A nanobody against an antibiotic biosynthesis monooxygenase

The target was an antibiotic biosynthesis monooxygenase from Pseudomonadota, or possibly one domain of it: MIHAHPGRQEDAFQAIQEVVHYVARTKPGFLWSNLAKSTDGKTVVNIEAISGAGKVDEFFSDPVFVEKFRKLDAVSTSEFHTYQVDDLVLPGLPAA

The starting nanobody, numbered sequentially along its chain, was: EVQLVESGGGLVQAGGSLRLSCVASGIIISGKFMAWYRQPPGNERDWVATILHDNTFYADSVKGRFTVSRDNAKNTLYLQMNSLEPEDTATYYCWDNRYDIWGQGTLVTVSS

Here is the predicted structure of the unmutated complex.
Amino acid sequence: MIHAHPGRQEDAFQAIQEVVHYVARTKPGFLWSNLAKSTDGKTVVNIEAISGAGKVDEFFSDPVFVEKFRKLDAVSTSEFHTYQVDDLVLPGLPAA
Amino acid sequence: EVQLVESGGGLVQAGGSLRLSCVASGIIISGKFMAWYRQPPGNERDWVATILHDNTFYADSVKGRFTVSRDNAKNTLYLQMNSLEPEDTATYYCWDNRYDIWGQGTLVTVSS
């Protein structure tokens, strides 16, 4: 969860977008990401799926990642949570 | 005007513990992106641990032995180091992301 500074939602979105594109391009185990802006202009959400979830710590050893993340931190406050995916719910199929 | 001052380093036997402190002045550290790095003698500076809001991240070599934390009332970042090994010998530096500033470092020497 990314809490943008007042008036800075678009800057925060562009900053996290750069981070996520870098991770997708360079880090093993990246699967997908969903980036979303809140409609009230206050937050951005990045829901990122990676294999081998314990590897996120190693991102912080990468100075390029850190520099890109610094740009995000200049315009927002970030909260990180790691989740284990326990269910995937899809819309029901019509009765055949 | 913004300063980070590390302390708590020293000589310790292998298996021992130390707690490093990084006192910040001119900035408020609550919730901020900060990290510990170390530079072993004759080597490059290595990442040790990061704290960001309430999340902590660790290099594999220290995971389970080191804990980063902060005391917002004292504006101080800590690194608790347990089960120290000779390979942990280094100068330890506190770093603040916002200003890209470092402290002066505190030397930790782990004897076998």

All structures and outcomes here were predicted by computer and judged at the interface, not measured.

The first design made the replacements Phe33→Leu in CDR1 and Thr50→Leu in CDR2, and the calculation strongly disfavored it. Both original residues had rested against the target's Phe60, with Phe33 also reaching its Phe69. The variant had no reliable pose, so we could not tell which leucine was responsible.

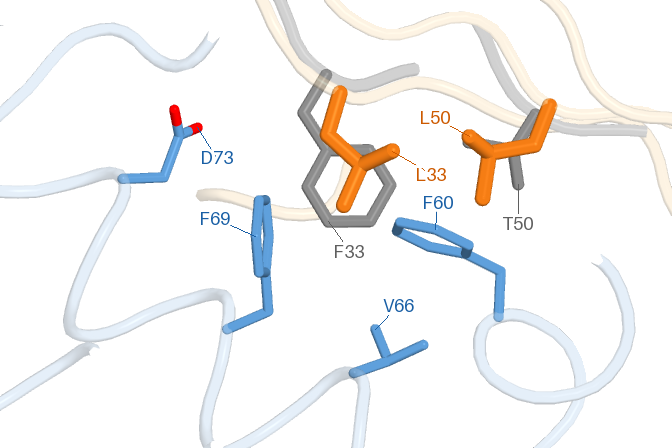
Phe33→Leu and Thr50→Leu near the target's Phe60 and Phe69, with old side chains gray, new ones orange and target residues blue. Each close-up shows one of several predicted models, with close polar atoms joined by dashes; the discussion ignores those that don't recur across predictions.

Leu52→Pro and Tyr58→Ile, both in CDR2, were also heavily disfavored relative to the start. Leu52 had touched the target's Phe69 and Phe80, and the backbone of Tyr58 had hydrogen-bonded to its Asp57. Proline may have distorted the loop, but the complex was too uncertain to say.

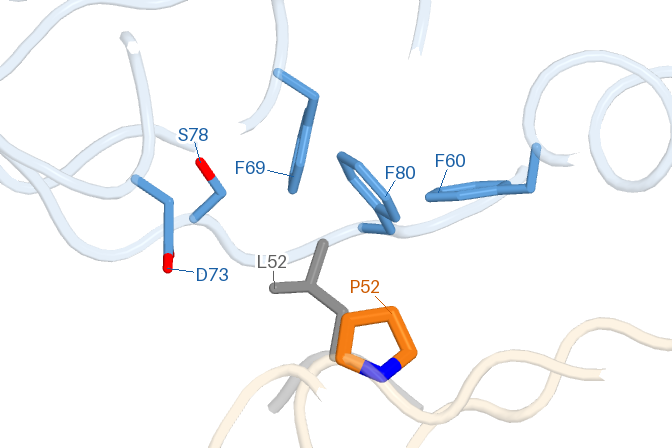
Leu52→Pro near the target's Phe69 and Phe80.

Next came Lys32→Arg and Phe33→Met in CDR1, a pair the calculation favored. Neither lysine nor arginine made lasting contact with the target. Methionine kept the contacts with the target's Phe60 and Phe69 and added Val66. A flexible, nonpolar chain plausibly suited this hydrophobic patch, though neither replacement was tested alone. Both were carried forward in the best design so far.

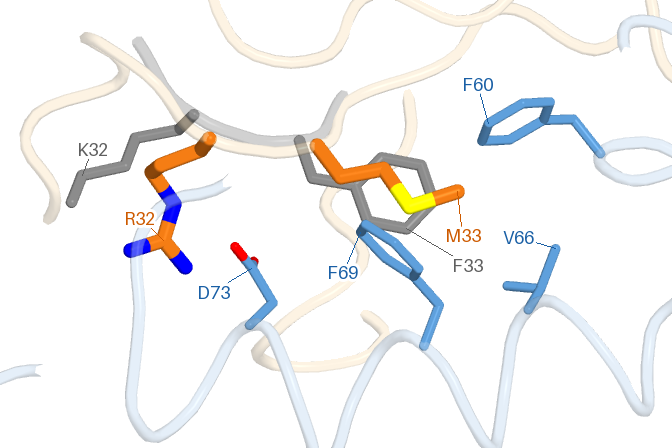
Lys32→Arg and Phe33→Met, shown with the target's Phe60, Val66 and Phe69.

Against that design, Thr50→Leu with Phe57→Gly in CDR2 was strongly disfavored. The binder's Phe57 had lain against the target's Asp57, Phe60 and Phe80, and glycine had no side chain to fill that space. No dependable pose emerged, and the leucine may have contributed too.

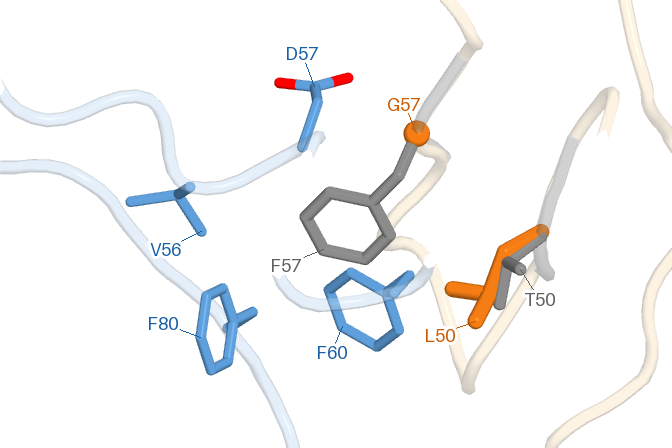
Thr50→Leu and Phe57→Gly, laid onto the earlier pose, near the target's Asp57, Phe60 and Phe80.

Phe57→Tyr, combined with Asn97→Val in CDR3, was disfavored. Tyrosine still met the target's Asp57 and Phe60, but exchanged Phe80 for Val56. Valine stayed against the target's Arg70 without the hydrogen bonds that Asn97 had made to it. Either change could have explained the setback.

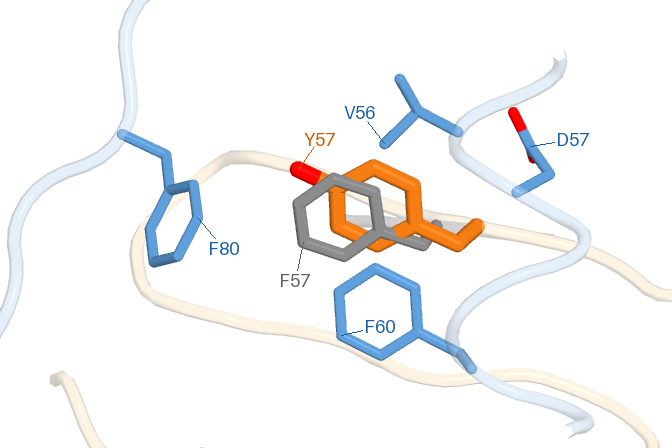
Phe57→Tyr among the target's Val56, Asp57, Phe60 and Phe80.

The following design carried Phe57→Pro and, in CDR3, Asp100→Ser; it was sharply disfavored. It gave up both the aromatic ring beside the target's Phe60 and Phe80 and the charge that had formed a salt bridge with its Arg70. The binder could not be placed with confidence.

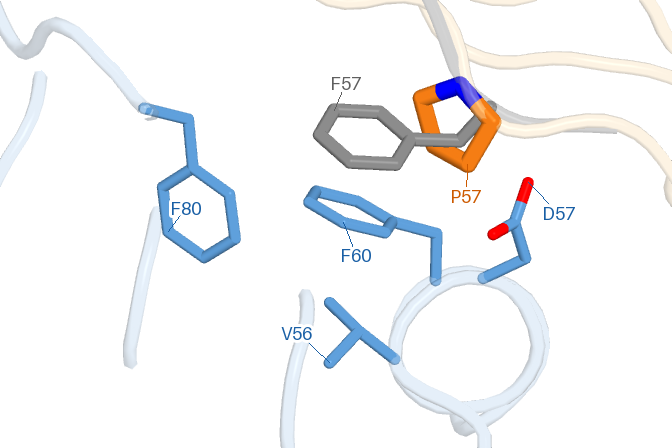
Phe57→Pro, laid onto the earlier pose, near the target's Phe60 and Phe80.

Asn55→Arg in CDR2 and Asn97→Phe were likewise disfavored by a wide margin. Asn55 had hydrogen-bonded to the backbone of the target's Phe80, and Asn97 to its Arg70. Without a trustworthy pose, we could not see how either larger side chain behaved.

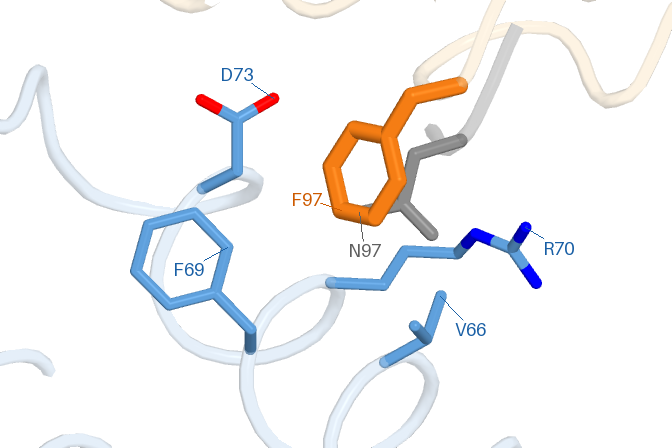
Asn97→Phe near the target's Val66, Phe69, Arg70 and Asp73.

Then Phe57→Ile was tried alone, and the calculation strongly disfavored it, giving no convincing pose. Isoleucine is hydrophobic too, so that property was apparently not enough. The space beside the target's Phe60 and Phe80 seemed to need the flat shape and reach of a phenyl ring.

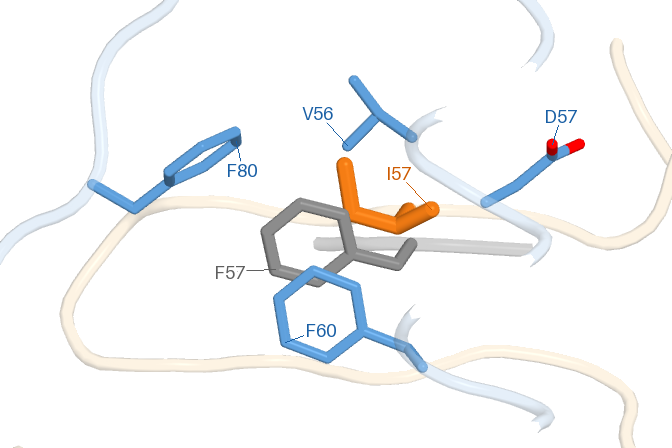
Phe57→Ile near the target's Asp57, Phe60 and Phe80.

Another single replacement, Leu52→Ser, was disfavored. Leucine had sat against the target's Phe69, whereas serine only grazed Phe69 and Asp73. In CDR3, Asn97 lost its hydrogen bonds to the target's Arg70, and Asp100 no longer packed against that arginine. A small side chain at 52 probably left this part of the interface poorly supported.

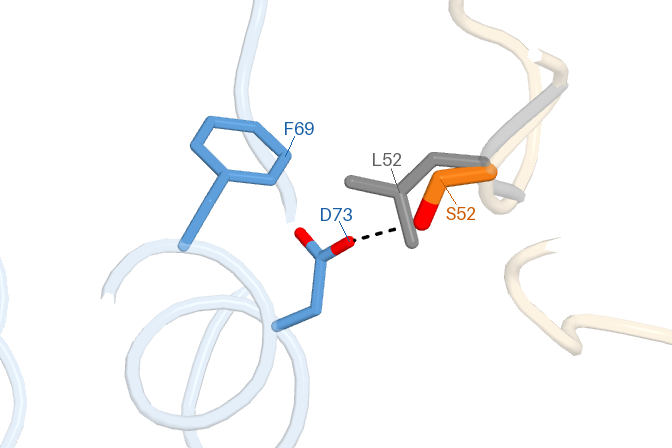
Leu52→Ser near the target's Phe69 and Asp73, with the old binder laid onto the new pose.

Leu52→Tyr together with Asn97→Met was favored by the calculation. Tyrosine kept the contact with the target's Phe69, extended to Ser78 and Phe80, and hydrogen-bonded to the backbone of Ser78. Methionine spread across the target's helical Val66, Phe69, Arg70 and Asp73, retaining the backbone hydrogen bond to Arg70, while the binder's Met33 lost touch with Val66. The broader coverage likely outweighed what was lost, although the credit could not be divided. This became the best design so far, now carrying Arg32, Met33, Tyr52 and Met97.

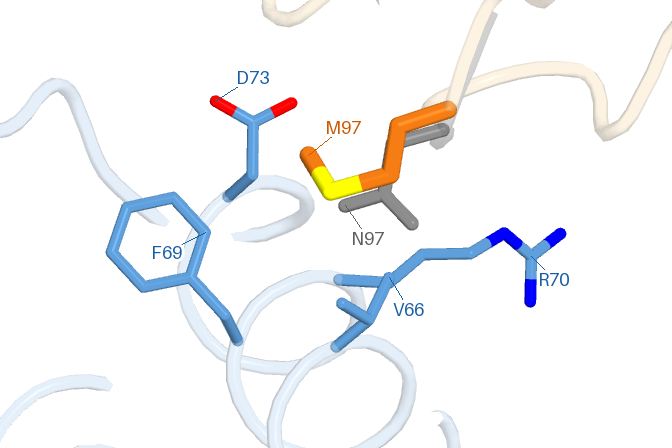
Asn97→Met with the target's Val66, Phe69, Arg70 and Asp73.

On that background, Asn55→Phe and Phe57→Tyr were strongly disfavored. Both original residues had touched the target's Phe80, with Asn55 also hydrogen-bonding to its backbone. The modelled complex was unreliable, and this design alone could not distinguish the two replacements.

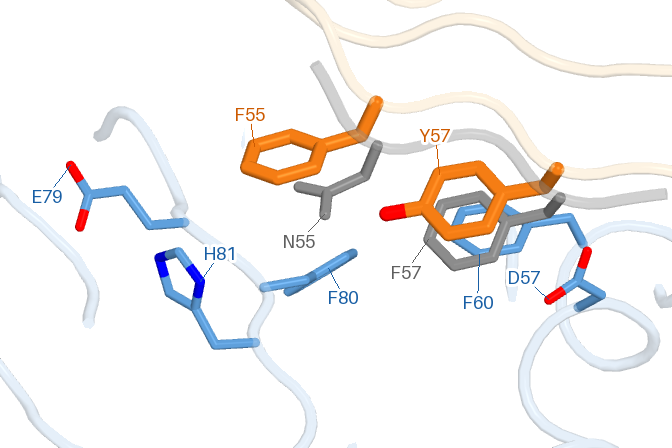
Asn55→Phe and Phe57→Tyr near the target's Phe60, Glu79, Phe80 and His81.

With Thr50→Ile and Tyr52→Phe, the design was again heavily disfavored. Phenylalanine lacked the hydroxyl available for bonding to the backbone of the target's Ser78, and isoleucine put extra bulk beside its Phe60. Either might have mattered, but there was no firm pose to inspect.

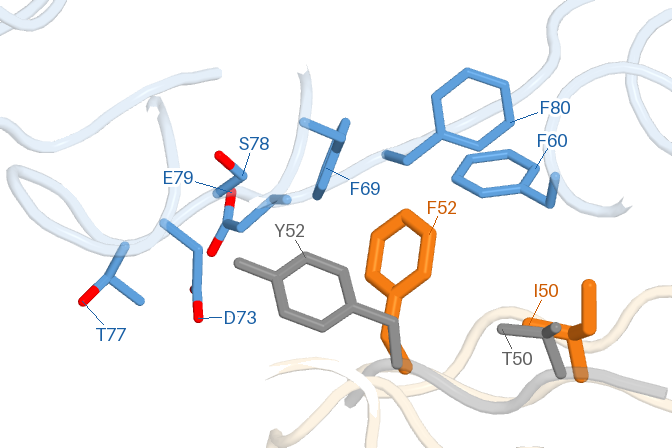
Thr50→Ile and Tyr52→Phe near the target's Phe60, Phe69 and Ser78.

Asn55→Phe by itself was favored, and joined the best design so far. The hydrogen bond to the backbone of the target's Phe80 disappeared, but the ring lay across Glu79, Phe80 and His81. The binder's Tyr52 also gained packing and a hydrogen bond with the target's Asp73. A broad ring seemed worth more here than asparagine's polar contact. The comparison also identified Phe57→Tyr as the damaging addition in the earlier pairing with Phe55, perhaps because its hydroxyl was hard to accommodate.

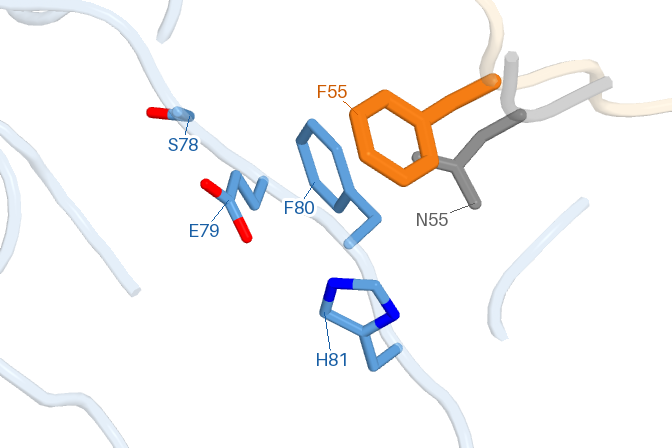
Asn55→Phe with the target's Glu79, Phe80 and His81.

The calculation met Tyr52→Asn and Met97→Phe with strong disfavor, and left the binder's position unresolved. Asparagine was probably too short to span the target's Phe69, Asp73, Ser78 and Phe80 as tyrosine had. A rigid ring at 97 may also have fitted the helix around the target's Arg70 less well than methionine.

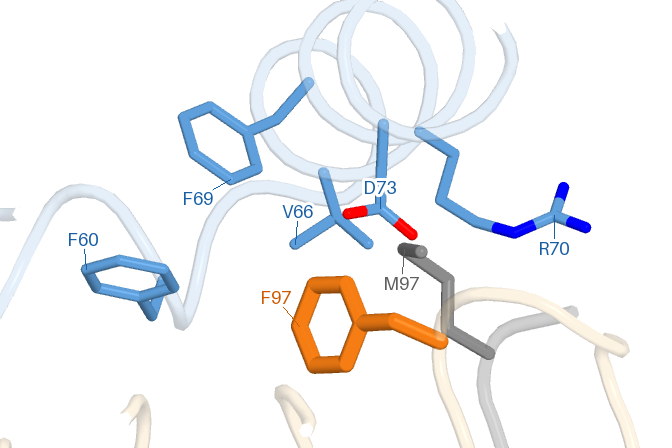
Met97→Phe near the target's Val66, Phe69, Arg70 and Asp73.

Phe55→Leu, on its own, was strongly disfavored. Leucine held on to the target's Phe80 but missed Glu79 and His81. The binder's Tyr52 lost its contacts with the target's Asp73, and framework Trp47 lost the target's Glu58. The binder's Asp100 regained packing and a salt bridge with the target's Arg70, which did not compensate. Leucine apparently offered neither the ring's coverage nor asparagine's hydrogen bond.

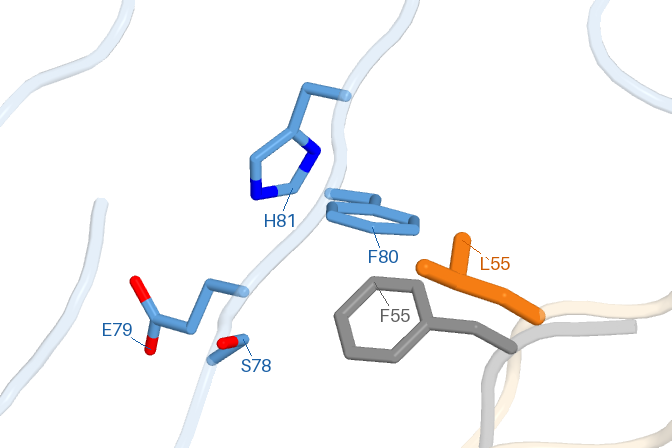
Phe55→Leu with the target's Glu79, Phe80 and His81.

Pairing Thr50→Asn with Phe55→Leu gave a design that was also far less favored than the best so far. Asparagine touched the target's Phe60, as threonine had, while leucine again reached only Phe80. The binder's Tyr52 came away from the target's Phe69 and Asp73. Since Leu55 had been costly alone, we learned little about Asn50.

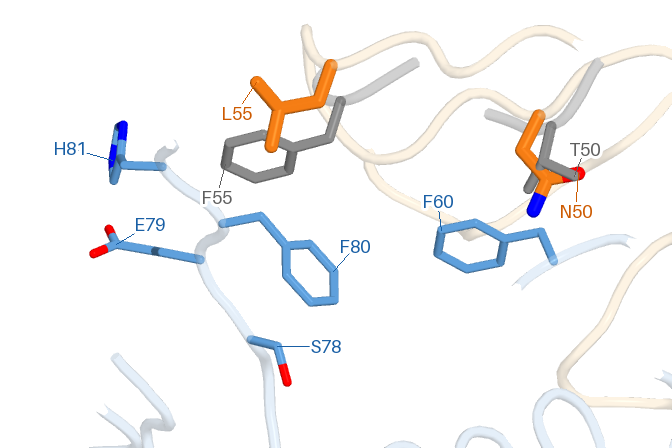
Thr50→Asn and Phe55→Leu near the target's Phe60, Glu79, Phe80 and His81.

The best design overall combined Lys32→Arg, Phe33→Met, Leu52→Tyr, Asn55→Phe and Asn97→Met. It was strongly favored over the start, and its interface was predicted with confidence.

Its sequence was: EVQLVESGGGLVQAGGSLRLSCVASGIIISGRMMAWYRQPPGNERDWVATIYHDFTFYADSVKGRFTVSRDNAKNTLYLQMNSLEPEDTATYYCWDMRYDIWGQGTLVTVSS

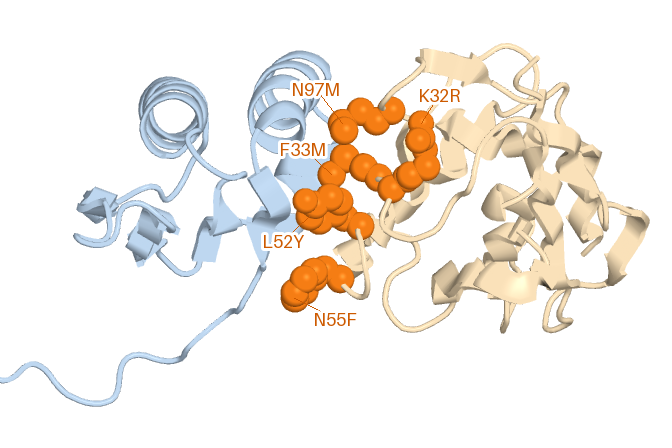
The final complex, with the target pale blue, the binder pale orange and the side chains that differ from the start as orange spheres.

The predictions favored a binder that covered the target's Phe60, Phe69 and Phe80, with aromatic side chains in CDR2. The clearest preferences were phenylalanine at binder position 57, against the target's Phe60 and Phe80, and at 55, across its Glu79 to His81. With less certain individual credit, they favored tyrosine at 52, hydrogen-bonded to the target's Asp73 and Ser78 backbone, and flexible methionines at 33 and 97 against the helical surface. Around these, the binder kept Trp47 and Thr50 on the target's Phe60, Trp95 on its Val66, and salt bridges from Lys63 and Asp60 to the target's Asp57 and Lys55, respectively.

The calculation argued against isoleucine or tyrosine at binder position 57, leucine at 55 and serine at 52. Proline in CDR2, larger aliphatic residues at 50 and phenylalanine at 97 were tried only in disfavored pairs, so the case against them was weaker. Overall, the predictions favored side chains shaped to cover this aromatic surface, and hydrophobicity alone did not suffice.